Interviewer: Which surface of the target, a bacterial DUF4160 domain-containing protein, does this nanobody cover? Here are the sequences.

Target: MPQVFKIGSYWVYFWANENEPLEPIHVHVAQGAPSANATKIWITRAGKCYLSNNNSQIPPRVLRNIMAIIEARSAEVVAKWTSFFGEAHYFC

Starting nanobody: QLQLVESGGGLVQAGGSLRLSCTASGSTDSMGWFRQGPGKEREFVAYILGFLGLIYYADSVKGRFTISRDNAKNTLYLQMNSLKSEDTAVYYCAAVDSRSNYRMVWGKGTRVTVSS

Co-folded model of the target and the binder:
């Protein structure tokens, strides 16, 4: 599980996807241990966040702030994803 | 439109201290500091999640830098102690503006040069 970075007690990460096809670029956000069902956020081609689900039940104001921070750091996400998978496709 | 104005940058010798300030023209949610060194990508320094009061720092500055906020003055501070040459950068204030759909707003930056 590649970890991209941490925001306070929240980890921002993605799974090393072993299944095909490769999903559009996204991250999960969770406190504590990684979960397959953690909050999922698509990274758009414009470097913005598009919320897929909030399965970690992060409080809405917290989530909005985290998404803003991820957008400010989206280049780190794209770099890590592309280094790991060799390419990136965008959901939107 | 929310505006952020940084001040306090300058030239300082290694081991020295500086205090940066960032005054916001209106209410903000979370606020923080980023920096960009010569020929480098912008990097995270420190952040306050305003609604939770949680503070977090980049590993490279932990124990040396302290972020704080004066809500009455709409001002964010960064106290930088034990400065190193690698801390040389333009320091940018950033804030989340909840009134613009949680868009992050950036200041113009203040330059810090640490001489050895």
């Amino acid at each position: 599980m590649p970890q991209v970075f941490k925001i306070g007690s929240y980890w921002v990460y993605f799974w090393a996807n072993e299944n095909e096809p490769l999903e559009p670029i996204h991250v999960h956000v969770a406190q504590g241990a990684p979960s397959a069902n953690a909050t999922k956020i698509w990274i758009t081609r414009a470097g913005k966040c598009y919320l897929s689900n909030n399965n970690s039940q992060i409080p809405p104001r917290v989530l909005r702030n985290i998404m803003a921070i991820i957008e400010a750091r989206s280049a780190e996400v794209v770099a890590k994803w592309t280094s790991f998978f060799g390419e990136a496709h965008y959901f939107c | 439109q929310l505006q952020l104005v940084e001040s306090g940058g300058g030239l300082v010798q290694a081991g020295g201290s500086l205090r940066l300030s960032c005054t916001a023209s209106g209410s903000t949610d979370s606020m923080g500091w980023f920096r960009q060194g010569p020929g480098k990508e912008r990097e995270f320094v420190a952040y306050i999640l305003g609604f939770l009061g949680l503070i977090y720092y980049a590993d490279s500055v932990k124990g040396r830098f302290t972020i704080s906020r004066d809500n009455a003055k709409n001002t964010l501070y960064l106290q930088m102690n034990s400065l190193k040459s690698e801390d040389t950068a333009v320091y940018y204030c950033a804030a989340v503006d909840s009134r613009s759909n949680y868009r992050m707003v950036w200041g113009k930056g203040t330059r810090v040069t640490v001489s050895s």

Designer: The site is mostly helical, with a few strand residues and a bit of loop alongside. Every structure here, and every verdict on whether binding rises, falls or holds, is computed rather than measured. Residues are numbered sequentially along each chain, not by an antibody scheme. Each variant is built on, and compared with, the best design so far, called the template.

Interviewer: Does R99G, in the nanobody's CDR3 loop, make it bind better?

Designer: Yes, predicted binding goes up sharply. The starting nanobody cannot be placed reliably on the target, whereas this variant can. G99 makes no lasting contact, so direct interactions don't explain the gain. Perhaps losing a bulky positive side chain helps near an arginine-rich surface, or glycine lets the loop bend differently. R99G enters the template.

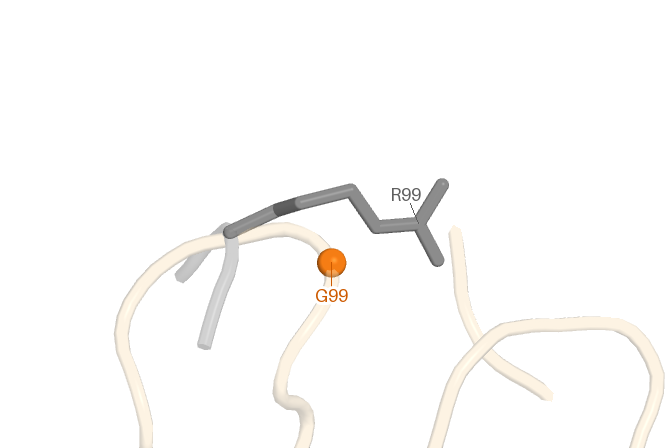
The binder's R99G mutation, with the old side chain gray and the new one orange; target residues, blue in close-ups, are too distant to appear here. Throughout, dashed lines are the polar contacts of just the one model drawn; a bond that most other predictions lack is treated as absent in the text.

Interviewer: I need a binder at least as good as the template. Does D29S, in CDR1, clear that bar?

Designer: No, it is predicted to fall far short. The binder's D29 forms a salt bridge with target R61, and both touches and hydrogen-bonds to target N65. With serine, no dependable binding mode emerges. The negative charge, which serine lacks, probably helps anchor this loop.

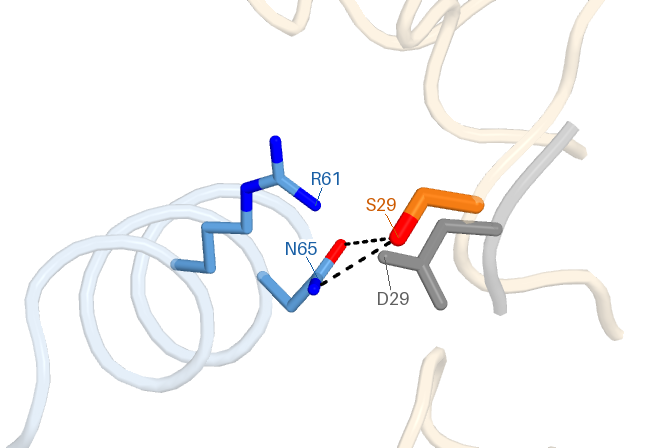
Binder mutation D29S beside target R61 and N65.

Interviewer: Is F51Y, in CDR2, expected to enhance or reduce affinity?

Designer: It is expected to reduce it greatly. The binder's F51 rests against target R61, V62 and N65, and the tyrosine variant has no convincing placement. Tyrosine adds only a hydroxyl, so I infer that this spot lacks either the room or a partner for a polar group.

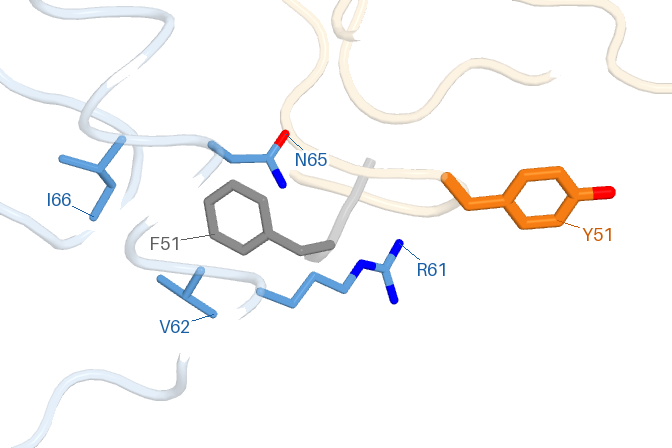
F51Y laid onto the earlier design's pose, with target R61, V62, N65 and I66.

Interviewer: Does the variant with both D97G and N101S in CDR3 bind more tightly than the template?

Designer: Yes, it is modelled to bind more tightly. Neither original residue keeps a contact with the target. Now the G97 backbone hydrogen-bonds to target R64, and S101 grazes the same arginine. Elsewhere, binder D29 gains a salt bridge to target R64, binder Y47 a hydrogen bond to target R73, and binder V96 contact with target A68. The loop may settle more closely, though neither mutation can be credited alone. Both are carried forward.

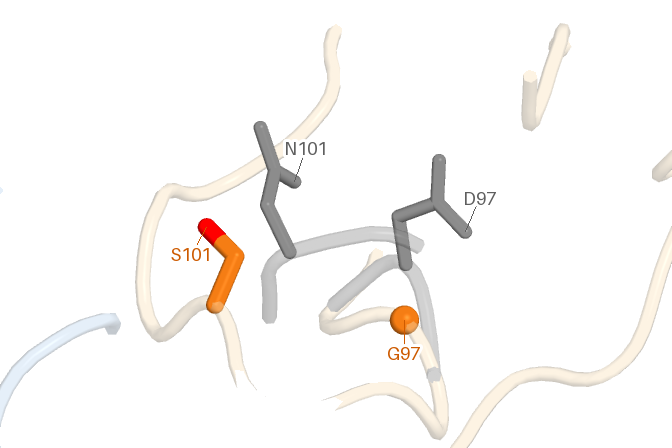
Binder mutations D97G and N101S, with no target residue near enough to draw.

Interviewer: Evaluate Y102R, also in CDR3: better binder, worse or equivalent?

Designer: A far worse binder, by prediction. The binder's Y102 lies against target R64 and M67, and with arginine the complex becomes uncertain. A positive charge beside target R64 would plausibly be repelled.

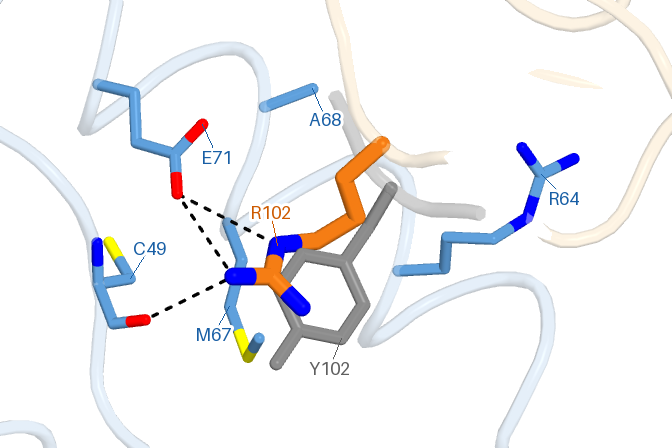
Binder mutation Y102R with target C49, R64, M67, A68 and E71.

Interviewer: Does M104W, toward the end of CDR3, improve binding?

Designer: No, it is predicted to bind worse. The binder's M104 sits on target A68 and I69. Tryptophan keeps both, reaches target A72 and hydrogen-bonds to the backbone of A68, but binder F34 loses contact with target R73. The larger ring may push its neighbours out of position, so extra local contacts need not improve the whole interface.

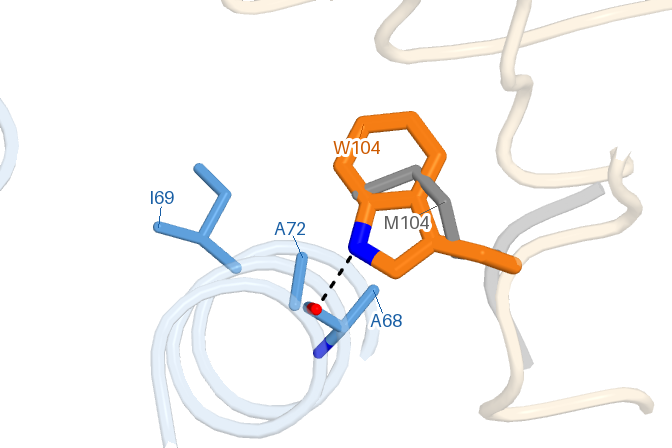
Binder mutation M104W with target A68, I69 and A72.

Interviewer: Is the CDR3 variant S100E at least as good as the template?

Designer: No, its computed binding falls short. Serine and glutamate alike only brush target R64, so the new charge earns no salt bridge. Binder M104 gains contact with target A72, but binder R103 loses its salt bridge to target E71. That loss may account for the decline.

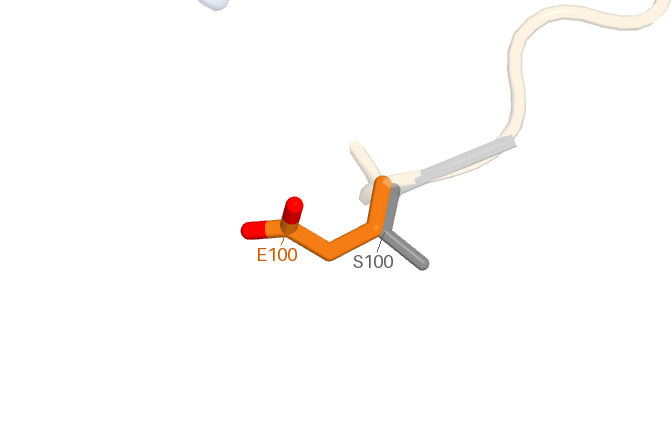
Binder mutation S100E, with no target residue close enough to show.

Interviewer: Would Y56L, at the far end of CDR2, enhance or reduce affinity?

Designer: It is expected to enhance it greatly. The binder's Y56 touches target G8 and hydrogen-bonds to its backbone, while leucine packs against target I7 instead. Binder D29, L49 and L52 gain packing with target R61, I69 and V62, respectively. In exchange, target N65 loses its packing with binder D29 and a hydrogen bond from the backbone of binder S30, and binder Y47 loses its bond to target R73. A smaller aliphatic side chain seems to let the hydrophobic surfaces fit together better. Y56L joins the template.

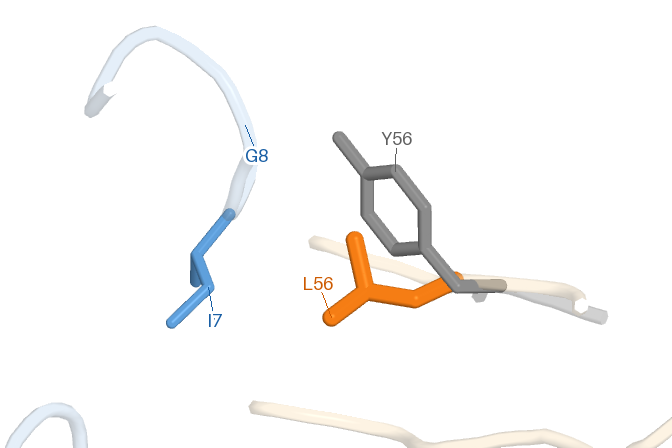
Binder mutation Y56L beside target I7 and G8.

Interviewer: Back in CDR3, does the S100Q variant bind more tightly?

Designer: No, predicted binding is essentially unchanged. Glutamine, like serine, only skims target R64. It is about the size of glutamate, which suggests that charge was the trouble with S100E, although the template has changed in between. S100 stays.

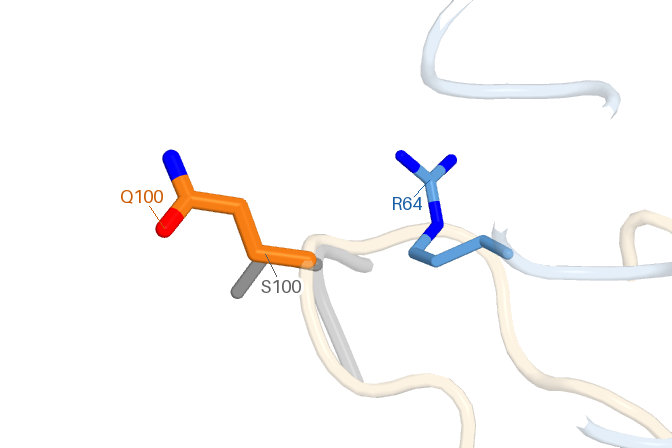
Binder mutation S100Q near target R64.

Interviewer: How do you rate V96E together with Y102S, both in CDR3?

Designer: As a far worse binder in the predictions. In the template, binder V96 contacts target N65. Binder Y102 now lies against target C49, R64, M67, A68 and E71, hydrogen-bonding to E71 and the C49 backbone. The variant finds no reliable fit. Burying a charge at 96 and removing the ring at 102 could each hurt, and their effects can't be separated.

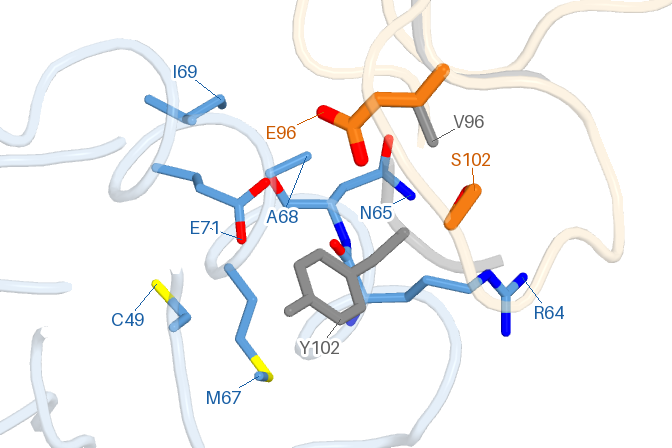
V96E and Y102S laid onto the earlier design's pose, with target residues including C49, R64, N65 and E71.

Interviewer: Does L54M, in CDR2, make the nanobody bind better?

Designer: No, modelled binding stays about the same. The binder's L54 rests on target G8. Methionine keeps that contact and extends to target Y10, with no evident benefit, so the template retains leucine.

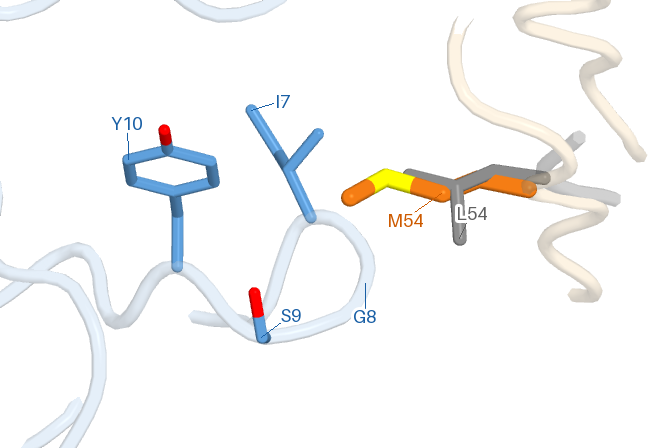
Binder mutation L54M with target I7, G8, S9 and Y10.

Interviewer: Does the CDR3 pair Y102E and R103E at least match the template?

Designer: No, it is predicted to fall short. Glutamate at 102 keeps only the contact with target R64, giving up the tyrosine's other packing and its hydrogen bonds. Binder R103 sits close to the like-charged target K48. Glutamate removes that repulsion but hardly reaches the lysine. Any relief there appears too small to rescue the pair.

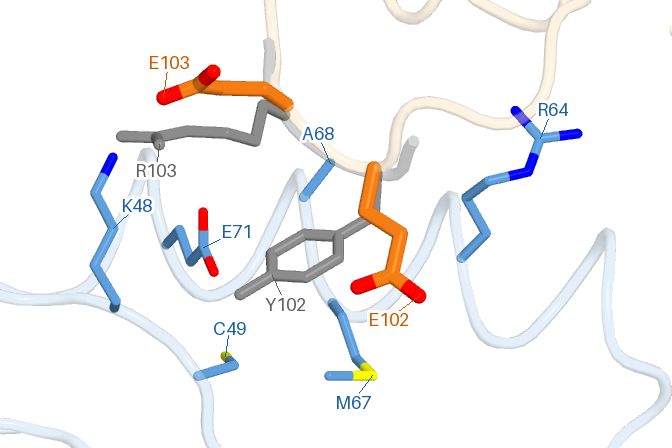
Binder mutations Y102E and R103E with target K48, C49, R64, M67, A68 and E71.

Interviewer: Is F51K combined with Y102D expected to raise or lower affinity?

Designer: It is expected to lower it severely. No trustworthy complex is found once both binder rings are gone, F51 from target R61, V62 and N65, and Y102 from the patch around target M67. Lysine would bring a positive charge near target R61, and aspartate offers little packing surface, but the blame can't be apportioned.

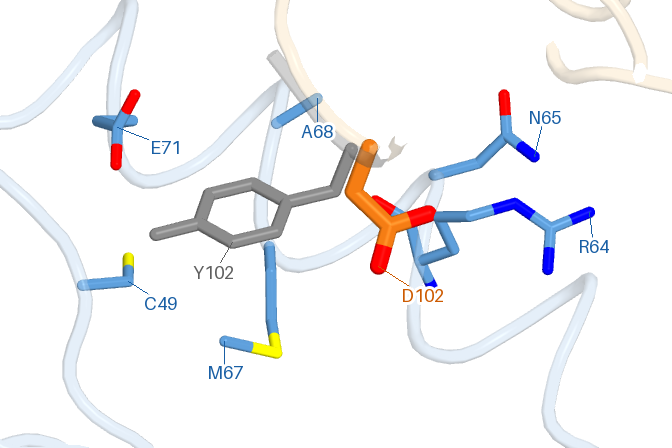
Y102D, from the variant laid onto the earlier design's pose, with target residues including C49, R64, M67 and E71.

Interviewer: With Y102V alone, is binding tighter than the template's?

Designer: No, computed binding is essentially unchanged. Valine keeps only the packing against target R64, so the contacts don't explain why it does so well. The tyrosine's ring and hydrogen bonds are apparently dispensable. Every variant with a charged or small polar residue here fares worse, which suggests that hydrophobic character matters, though only Y102R among those is a single mutation. The template keeps Y102.

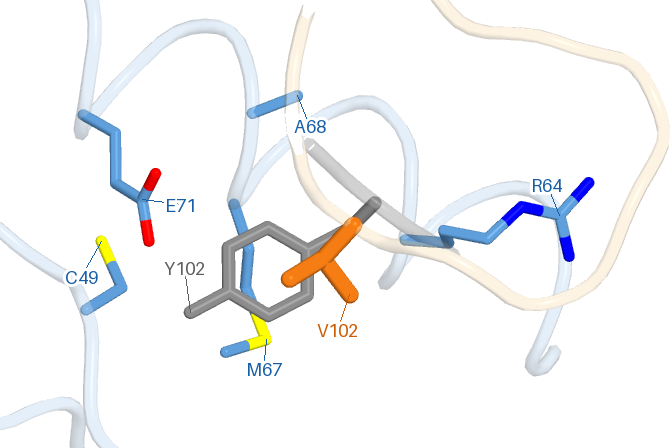
Binder mutation Y102V with target C49, R64, M67, A68 and E71.

Interviewer: Evaluate D29H in CDR1: better, worse or equivalent?

Designer: A worse binder, as modelled. The binder's D29 makes salt bridges to target R61 and R64 and a hydrogen bond to target N65. Histidine retains only the packing against R61. Binder R103 no longer sits near target K48, but that doesn't compensate. As with serine, the missing negative charge is the likely cause.

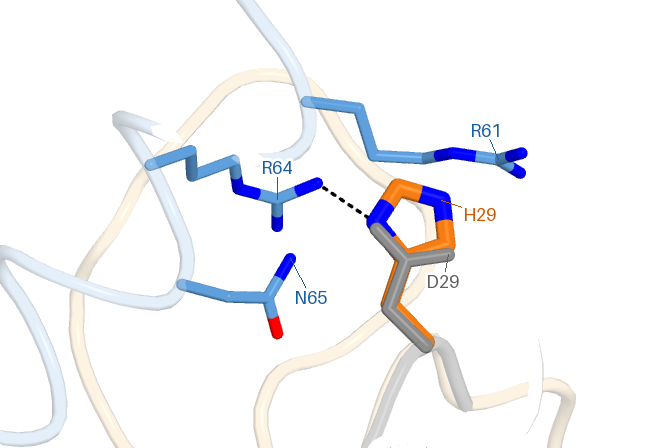
Binder mutation D29H with target R61, R64 and N65.

Interviewer: Does S101T, in CDR3, help binding?

Designer: No, predicted binding stays about level. Both side chains make only glancing contact with target R64, so the extra methyl group seems to have little to gain or disturb. S101 remains.

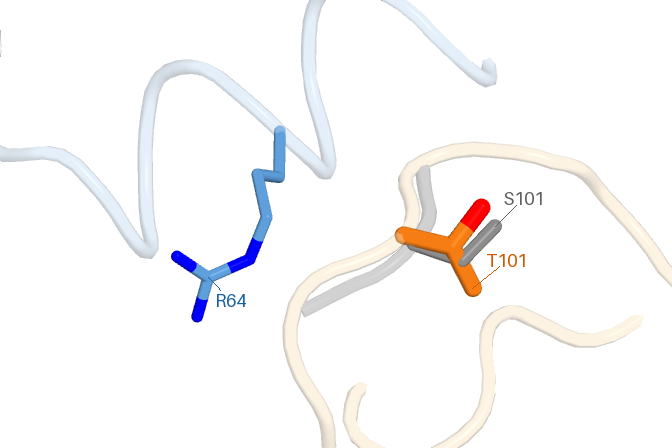
Binder mutation S101T near target R64.

Interviewer: If the template is the bar, does L54T in CDR2 clear it?

Designer: Yes, it is predicted to match the template, though it doesn't replace it. Threonine lies on target G8 as leucine does, and binder L49 picks up contact with target I7. With leucine, methionine and threonine all comparable, position 54 looks tolerant.

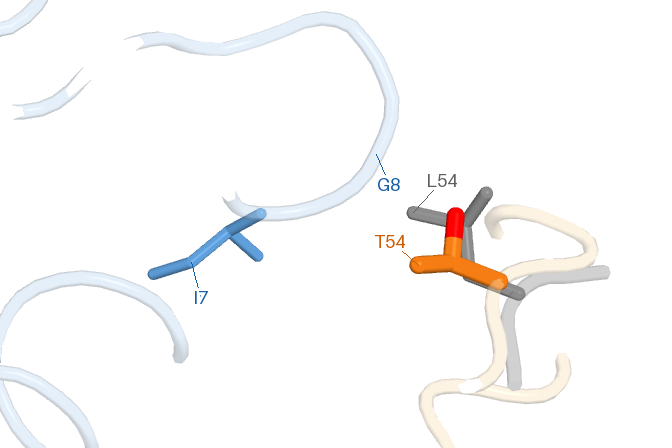
Binder mutation L54T beside target I7 and G8.

Interviewer: Should F51H, in the same loop, enhance or reduce affinity?

Designer: A large reduction is expected. Histidine still meets target R61 and N65 but loses the phenylalanine's contact with target V62. Together with F51Y, this suggests that a ring is not enough, and that it needs to be nonpolar.

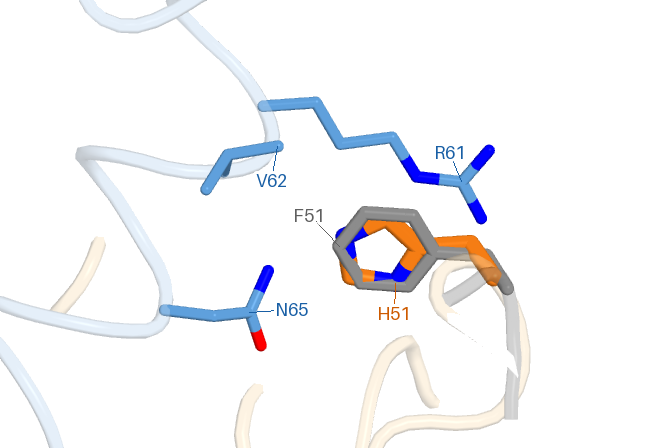
Binder mutation F51H with target R61, V62 and N65.

Interviewer: Which design ranks highest overall?

Designer: The one carrying Y56L, D97G, R99G and N101S. It is predicted to bind far better than the starting nanobody, and its interface is modelled with confidence.

Its sequence is: QLQLVESGGGLVQAGGSLRLSCTASGSTDSMGWFRQGPGKEREFVAYILGFLGLILYADSVKGRFTISRDNAKNTLYLQMNSLKSEDTAVYYCAAVGSGSSYRMVWGKGTRVTVSS

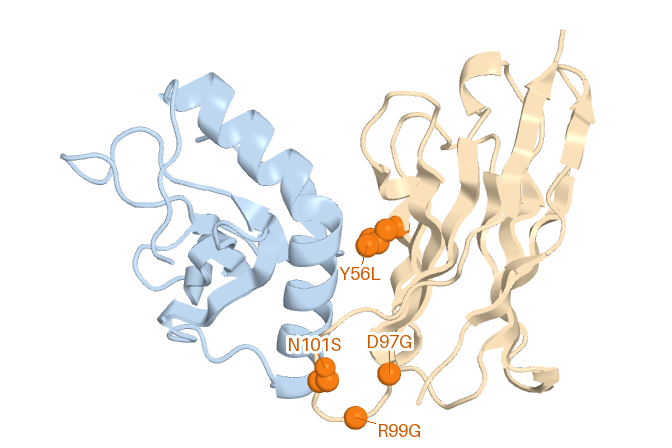
The whole final complex, with the target pale blue, the binder pale orange and the side chains that differ from the start as orange spheres.

Interviewer: What does this target want from a binder?

Designer: The predictions favor a negative charge at binder position 29, facing target R61 and R64, and a nonpolar phenylalanine at 51, against target R61, V62 and N65. They prefer leucine to tyrosine at 56, beside target I7, and methionine to tryptophan at 104, over target A68 and I69. Position 102 suits an uncharged side chain that can pack against target R64, either tyrosine or valine. Binder F34, F44, Y47, L49, L52 and W106 supply further packing along the helical surface, although no variant tests them.

In CDR3, the predictions favor glycine at 99, and glycine at 97 paired with serine at 101. Binder positions 54, 100 and 101 accept the neutral replacements tried. The things to avoid are removing the charge at 29, adding polarity at 51, placing glutamate at 100, putting a charge at 102, especially a positive one, and crowding 104 with a bulky ring.